# Mutating a minibinder against the ribosomal silencing factor RsfS

The target is RsfS from Eubacteriales, a bacterial protein that keeps the two ribosomal subunits from joining. The site spans several of its strands and the neighboring helices and loops, and a 65-residue minibinder lays two helices against it.

Target sequence: MEEYNLDIERLKNQVVEVLETKKAIDVEVIDVAKKTMLAEYFVIASGNTNVQVKALTEDVLLEVEKNVGVNPARIERDSLNRWNLLDYKDIVVHIFHQEDREFYQLEKLWHGPLTIDVVDS

Starting binder sequence: SVDTMLRLLVRELVKIVRDVDEAGPDAPNPDLDEMIEALLKALERHPDVGPEERAYLLEVRRRRQ

The predicted pose of the binder on its target:
């Protein structure tokens, strides 16, 4: 009997919807399942100000719990809200201040053709 | 803080660098080279974040020229 993890796609879609509705900048979904064991997807977005980064982070937490019924296994927040991380296991959400996203450009590292076949263990 | 997030991210990305490098240590890999350079750039701005990761990346870069 096949067992789908439809919760991954539902979670991914809800996170993206919240971020887009709340006007996050440059929302990007990166399929990282073949690149790392950390997650299936990274979702990356920016806020133009620290206040927006804080609001986006809080809106994702609230709406995902309300609509999907899950909370992150780990939250890493910066006190200045320059880079917050929400670890939902299958999906990791990165919310950057726009300037830090431009400086680090770390999403390009995950987006590239680096492919590692990961053996289930 | 940014240092905390960067430390976590650098540790994970360096694991990928290691895995990809070890899978093809003699094969040209421009994407890996670009990844190494981006990580080194970030670590230069934050010298207290990941000194072991920085040393490792410098070694891989030197070997891959």
């Amino acid at each position: 009997m096949e067992e789908y993890n439809l919760d991954i796609e539902r979670l991914k879609n809800q996170v993206v919807e919240v971020l887009e509705t709340k006007k996050a900048i440059d929302v990007e979904v990166i399929d990282v399942a073949k690149k790392t064991m950390l997650a299936e997807y990274f979702v990356i977005a920016s806020g133009n100000t620290n206040v927006q980064v804080k609001a986006l982070t809080e809106d994702v937490l609230l709406e995902v719990e309300k609509n999907v019924g899950v909370n992150p296994a780990r939250i890493e927040r910066d006190s200045l809200n320059r880079w917050n991380l929400l670890d939902y296991k299958d999906i990791v959400v990165h919310i950057f201040h726009q300037e830090d996203r431009e400086f680090y450009q770390l999403e390009k590292l995950w987006h590239g053709p680096l492919t590692i076949d990961v053996v289930d263990s | 803080s940014v240092d905390t997030m960067l430390r976590l991210l650098v540790r994970e990305l360096v694991k990928i660098v290691r895995d990809v490098d070890e899978a093809g240590p003699d094969a040209p890999n421009p994407d890996l080279d670009e990844m190494i350079e981006a990580l080194l750039k970030a670590l230069e701005r934050h010298p207290d974040v990941g000194p072991e990761e920085r040393a490792y990346l410098l070694e891989v870069r030197r070997r891959r020229q």

All structures and outcomes here come from computational prediction and assessment of the interface, with nothing measured. Each candidate carries mutations in the binder and is compared with the reference, the best design so far.

## The binder's helices and the target's C-terminal region

Is L32I tolerated without loss of affinity?

Prediction: Yes, affinity should stay about the same. Leu32, on the binder's second helix, only grazes the target's Leu114, and isoleucine makes no lasting contact. The binder's Asp19 and Val20 also leave the target's Ile116 at no evident cost. The starting design remains the reference.

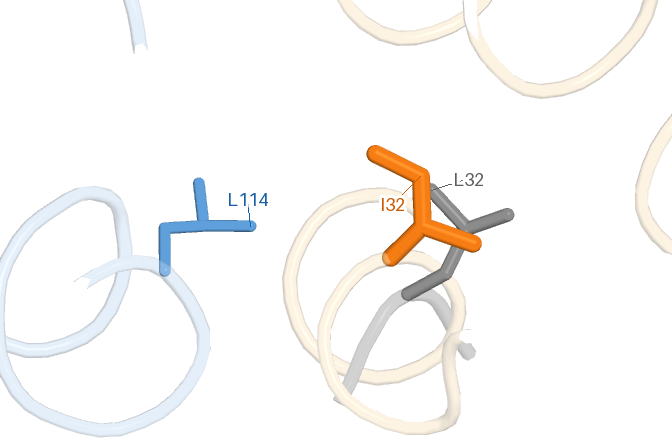
L32I beside the target's Leu114, with the old side chain gray, the new one orange and target residues blue. Only one of the repeated predictions is pictured each time, with dashes for its possible hydrogen bonds; only those that persist from model to model count as bonds in the text.

Would L13S hurt how this binder sticks to the target?

Prediction: No, little effect is expected. Leu13, on the binder's first helix, rests against the target's Leu109 and Trp110, while the smaller serine just brushes Trp110. That hydrophobic packing appears dispensable.

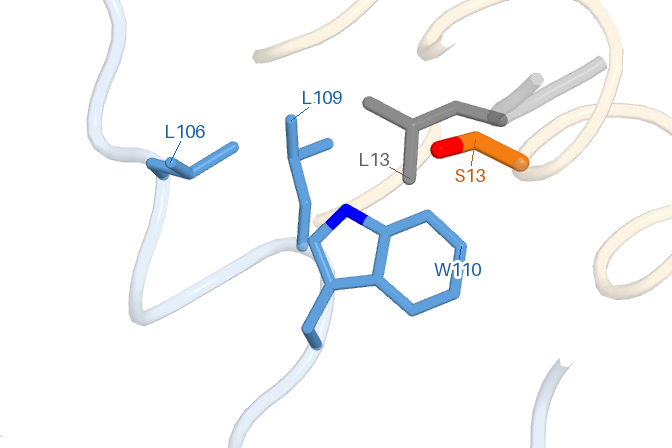
L13S with the target's Leu106, Leu109 and Trp110.

Is the D19V candidate likely to gain or lose affinity?

Prediction: It is expected to lose affinity. The binder's first-helix Asp19 lies against the target's Ile116. The valine candidate cannot be placed reliably on the target, so contacts cannot explain the loss.

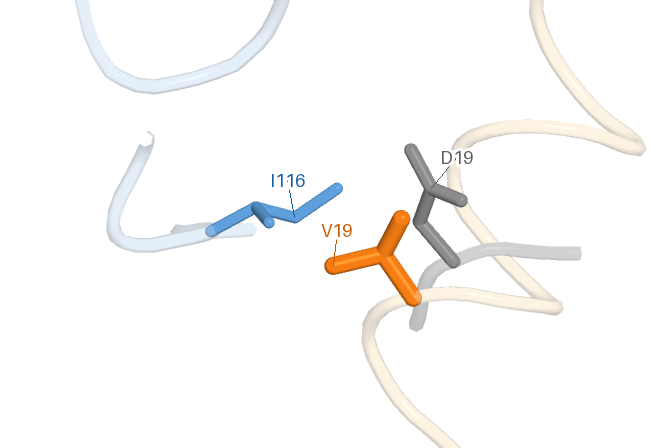
D19V laid onto the earlier design's pose, near the target's Ile116.

## The central pocket and its surroundings

Consider L9E. Does it raise, lower or preserve binding?

Prediction: It greatly raises modelled binding and becomes the reference. The binder's first-helix Leu9 touches the target's Trp83, Leu106 and Trp110. Glutamate instead fits against Leu38, Phe42 and Trp110 and hydrogen-bonds to His94 and Trp110. This largely hydrophobic pocket seems to reward an acceptor for its ring NH groups, something leucine cannot supply. The binder's Val2 and Thr4 also gain contacts on the target's strands, while its Met5 and Ile16 lose some packing.

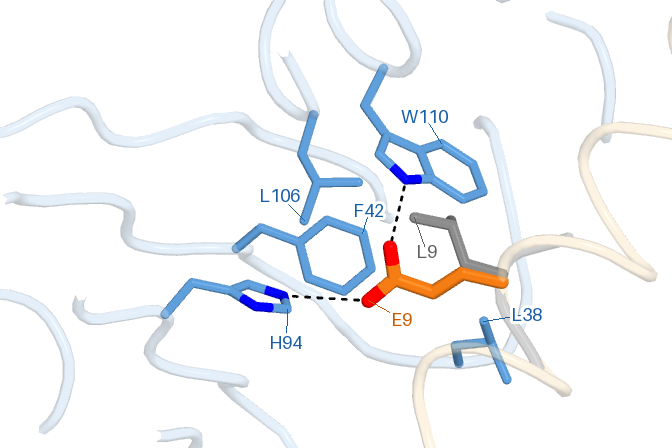
L9E among the target's Leu38, Phe42, His94, Leu106 and Trp110, with the old binder laid onto the new pose.

Can the binder take D31E without losing affinity?

Prediction: Yes, computed affinity is essentially unchanged. Either acid at this second-helix position lies against the target's Pro113 and Leu114, so the extra methylene finds no new partner.

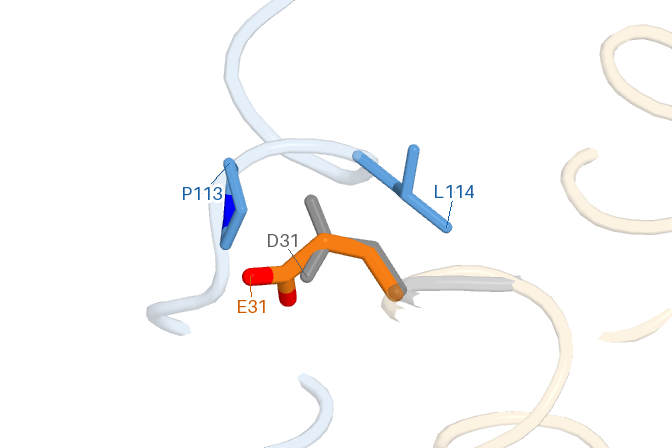
D31E beside the target's Pro113 and Leu114.

Would M35Q weaken the binder's hold?

Prediction: Yes, it is predicted to hurt badly. The binder's second-helix Met35 contacts the target's Leu114. Glutamine keeps that contact and adds a hydrogen bond to the target's Leu109 backbone, which may not repay the cost of removing an amide from water. The binder's Thr4 also loses its hold on the target's Arg74 and Glu76.

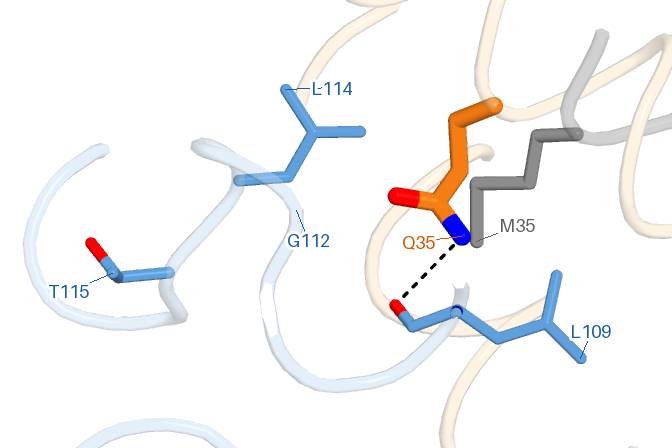
M35Q with the target's Leu109, Gly112, Leu114 and Thr115.

## The first helix and neighboring positions

Does M5K stand to gain or lose affinity?

Prediction: A large loss is expected. The binder's Met5 sits on the target's Leu85 and Val92, with a backbone hydrogen bond to Glu76. Lysine keeps Leu85 but leaves Val92, lying along Glu76 and Trp83 and bonding to the Trp83 backbone. The binder's Ser1, Val2 and Thr4 lose contacts too. A charge probably suits this hydrophobic strand surface poorly.

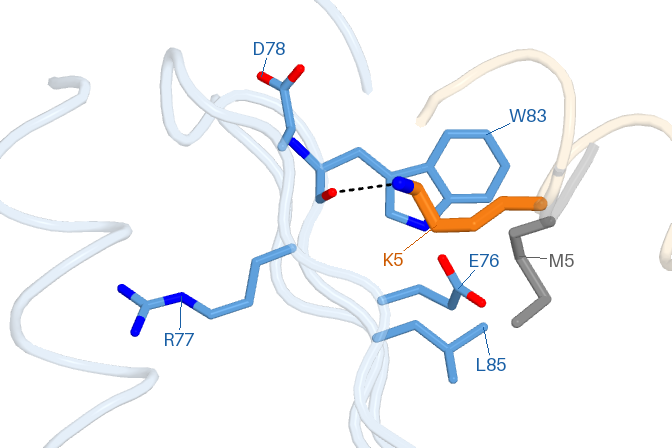
M5K near the target's Glu76, Trp83 and Leu85, with the old binder laid onto the new pose.

Consider T4R/A42I. Does the pair raise, lower or preserve binding?

Prediction: It raises predicted binding, and both mutations join L9E in the reference. The binder's Thr4 touches the target's Arg74 and hydrogen-bonds to Glu76. Arginine forms salt bridges with the target's Glu76 and Asp87, despite lying near the positive Arg74. On the second helix, Ile42 offers more hydrophobic surface than alanine to the same target residue, Tyr104. Either mutation, or both, could account for the gain.

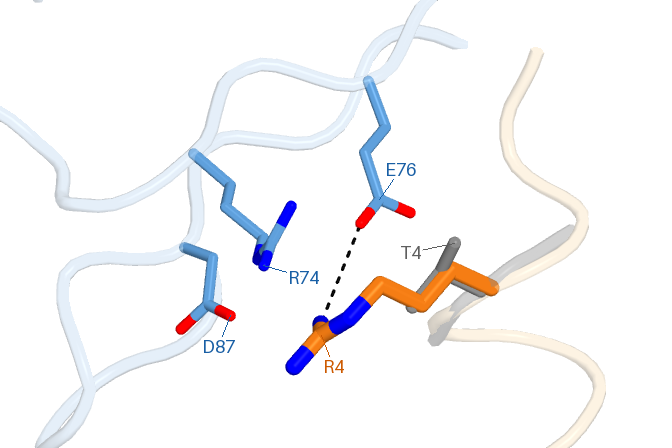
T4R with the target's Arg74, Glu76 and Asp87.

Is V2I/L13R tolerated without loss of affinity?

Prediction: No, computed affinity falls sharply. In the binder's opening loop, Ile2 keeps valine's contacts with the target's Glu76 and Trp83. Arginine at position 13 keeps the target's Leu109, but loses Trp110 and bonds to the Lys35 backbone. The binder's Arg4 also loses its salt bridge to the target's Asp87. A charge beside hydrophobic residues may be costly, though this pair alone cannot assign the blame.

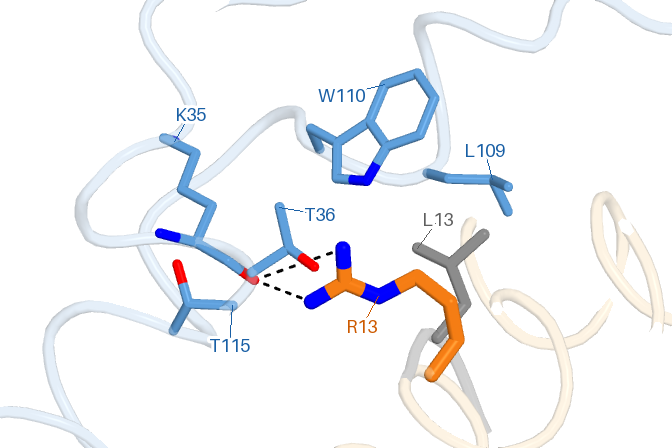
L13R with the target's Lys35, Thr36, Leu109, Trp110 and Thr115.

Would E9R hurt binding?

Prediction: Yes, a severe loss is predicted. Arginine still touches the target's Trp110 and bonds to the Leu109 backbone, but gives up glutamate's hydrogen bonds to His94 and Trp110 and its packing with Leu38 and Phe42. A long, positive hydrogen-bond donor apparently cannot replace the acceptor in this pocket.

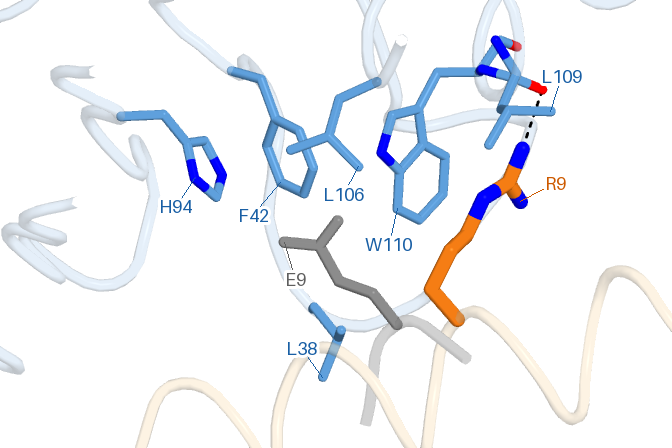
E9R among the target's Leu38, Phe42, His94, Leu109 and Trp110.

Is L13A likely to gain or lose affinity?

Prediction: Likely neither, as modelled affinity holds. Alanine still reaches the target's Leu109 and Trp110, and the binder's Ile16 and Met35 gain contacts on that patch while some second-helix contacts lapse. As with serine, a small side chain seems sufficient.

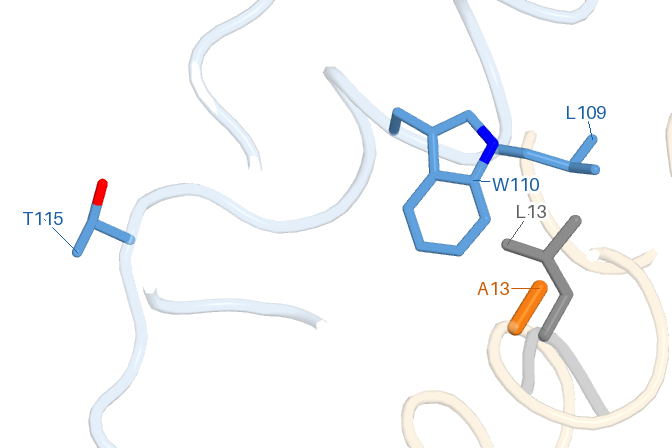
L13A beside the target's Leu109, Trp110 and Thr115.

Consider I16L. Does binding rise, fall or hold?

Prediction: It is expected to hold. The binder's Ile16 leans on the target's Thr115, which leucine only skims, and the binder's Val20 picks up the target's Leu114. Side-chain branching seems to matter little here.

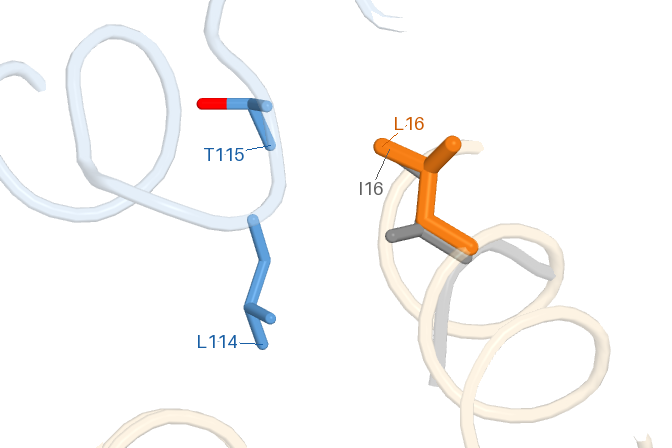
I16L near the target's Leu114 and Thr115.

## The opening loop and the second helix

Is V2T tolerated without a cost in affinity?

Prediction: Yes, with predicted affinity about the same. Threonine, similar in shape to valine, keeps the contacts with the target's Glu76 and Trp83 and adds Leu85 without clear benefit.

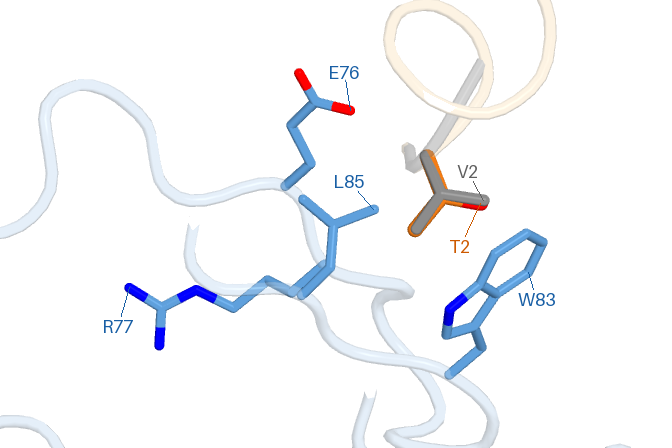
V2T with the target's Glu76, Arg77, Trp83 and Leu85.

Would E34D loosen the binder's grip?

Prediction: No real effect is expected. The binder's Glu34 forms a salt bridge with the target's Lys108, whereas the shorter aspartate has no stable partner. The bridge may be worth little because water competes for both charges.

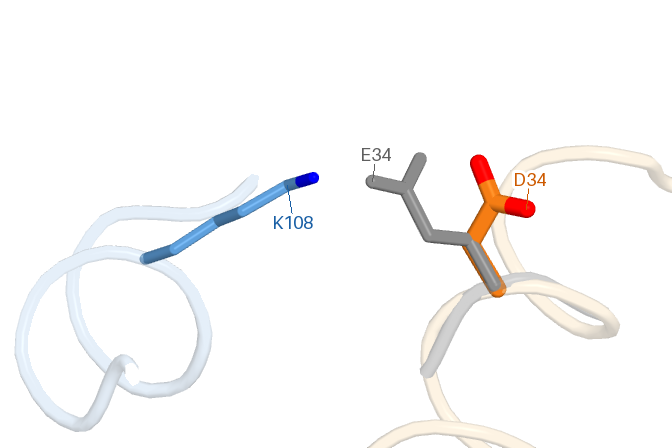
E34D beside the target's Lys108.

Is V2I alone likely to gain or lose affinity?

Prediction: Probably neither, as computed affinity holds. Isoleucine retains the target's Glu76 and Trp83 and also reaches Arg77. With the reference unchanged since V2I/L13R, this points to L13R as the likely source of that pair's loss.

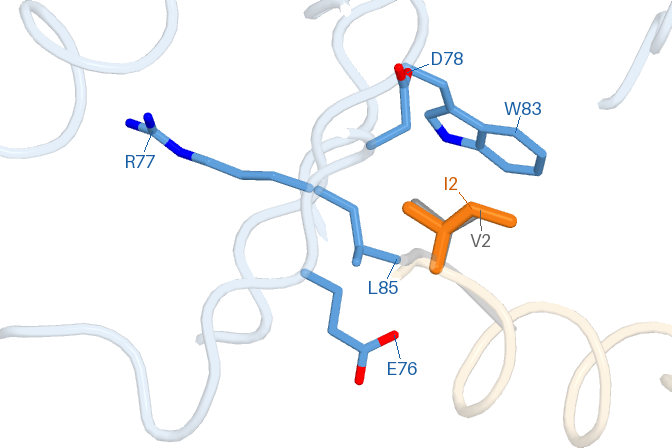
V2I with the target's Glu76, Arg77, Asp78, Trp83 and Leu85.

Consider K41G. Does it raise, lower or preserve binding?

Prediction: It preserves modelled binding. The binder's Lys41 lies across the target's Phe103, which glycine hardly reaches. Neither the lost packing nor glycine's tendency to loosen helices carries an evident penalty.

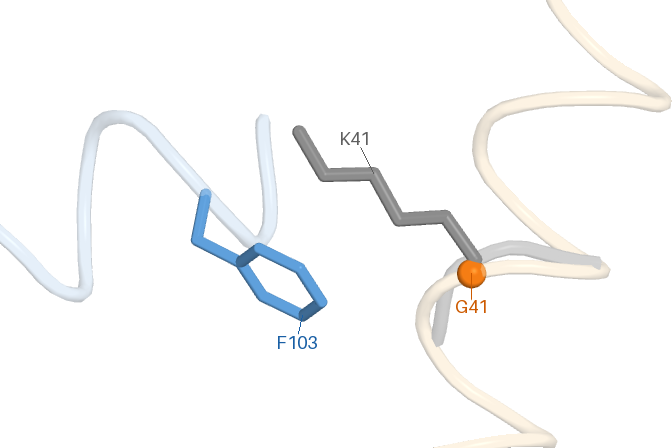
K41G beside the target's Phe103.

Is A38I tolerated without loss of affinity?

Prediction: Yes, and predicted affinity even improves, making this the reference. The binder's Ala38 scarcely meets the target's Leu109, while isoleucine nestles against Gln105, Lys108 and Leu109, probably filling spare space between the helices. The binder's Lys41 also gains a hydrogen bond to the target's Gln105.

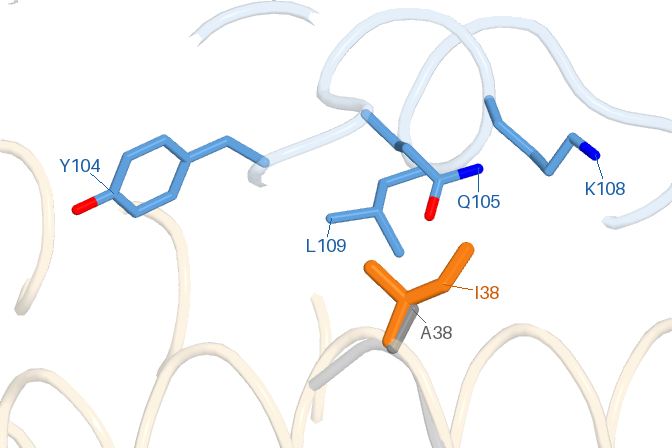
A38I among the target's Tyr104, Gln105, Lys108 and Leu109.

## The whole interface

The best candidate overall carries T4R/L9E/A38I/A42I. It is predicted to bind far better than the starting design, and its interface is modelled with confidence.

Final binder sequence: SVDRMLRLEVRELVKIVRDVDEAGPDAPNPDLDEMIEILLKILERHPDVGPEERAYLLEVRRRRQ

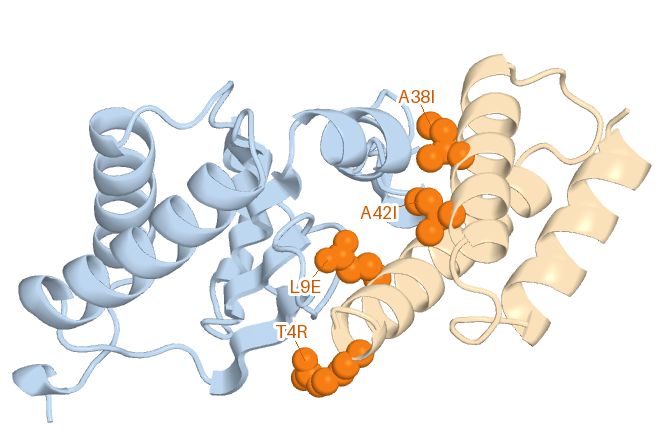
The final complex, with the target pale blue, the binder pale orange and side chains that differ from the start as orange spheres.

What does this target want from a binder?

The predictions most strongly favor glutamate at binder position 9, hydrogen-bonding to the target's His94 and Trp110. Around it they favor hydrophobic side chains: methionine at 5 on the target's Leu85 and Val92, methionine at 35 on its Leu114, and isoleucine at 38 against its Gln105, Lys108 and Leu109. The binder's Arg4 and Ile42 are favored as a pair, although the arginine's salt bridges do not persist in the final model.

Binder positions 2, 16, 31, 32, 34 and 41 tolerate the single mutations tried, and position 13 accepts small residues. The predictions argue against leucine or arginine at 9, lysine at 5, glutamine at 35 and probably arginine at 13, and against valine at 19 for reasons that remain unclear. Several of these disfavored mutations gain a hydrogen bond to the target's backbone, so a new bond alone is a poor reason to put a polar group on a hydrophobic patch.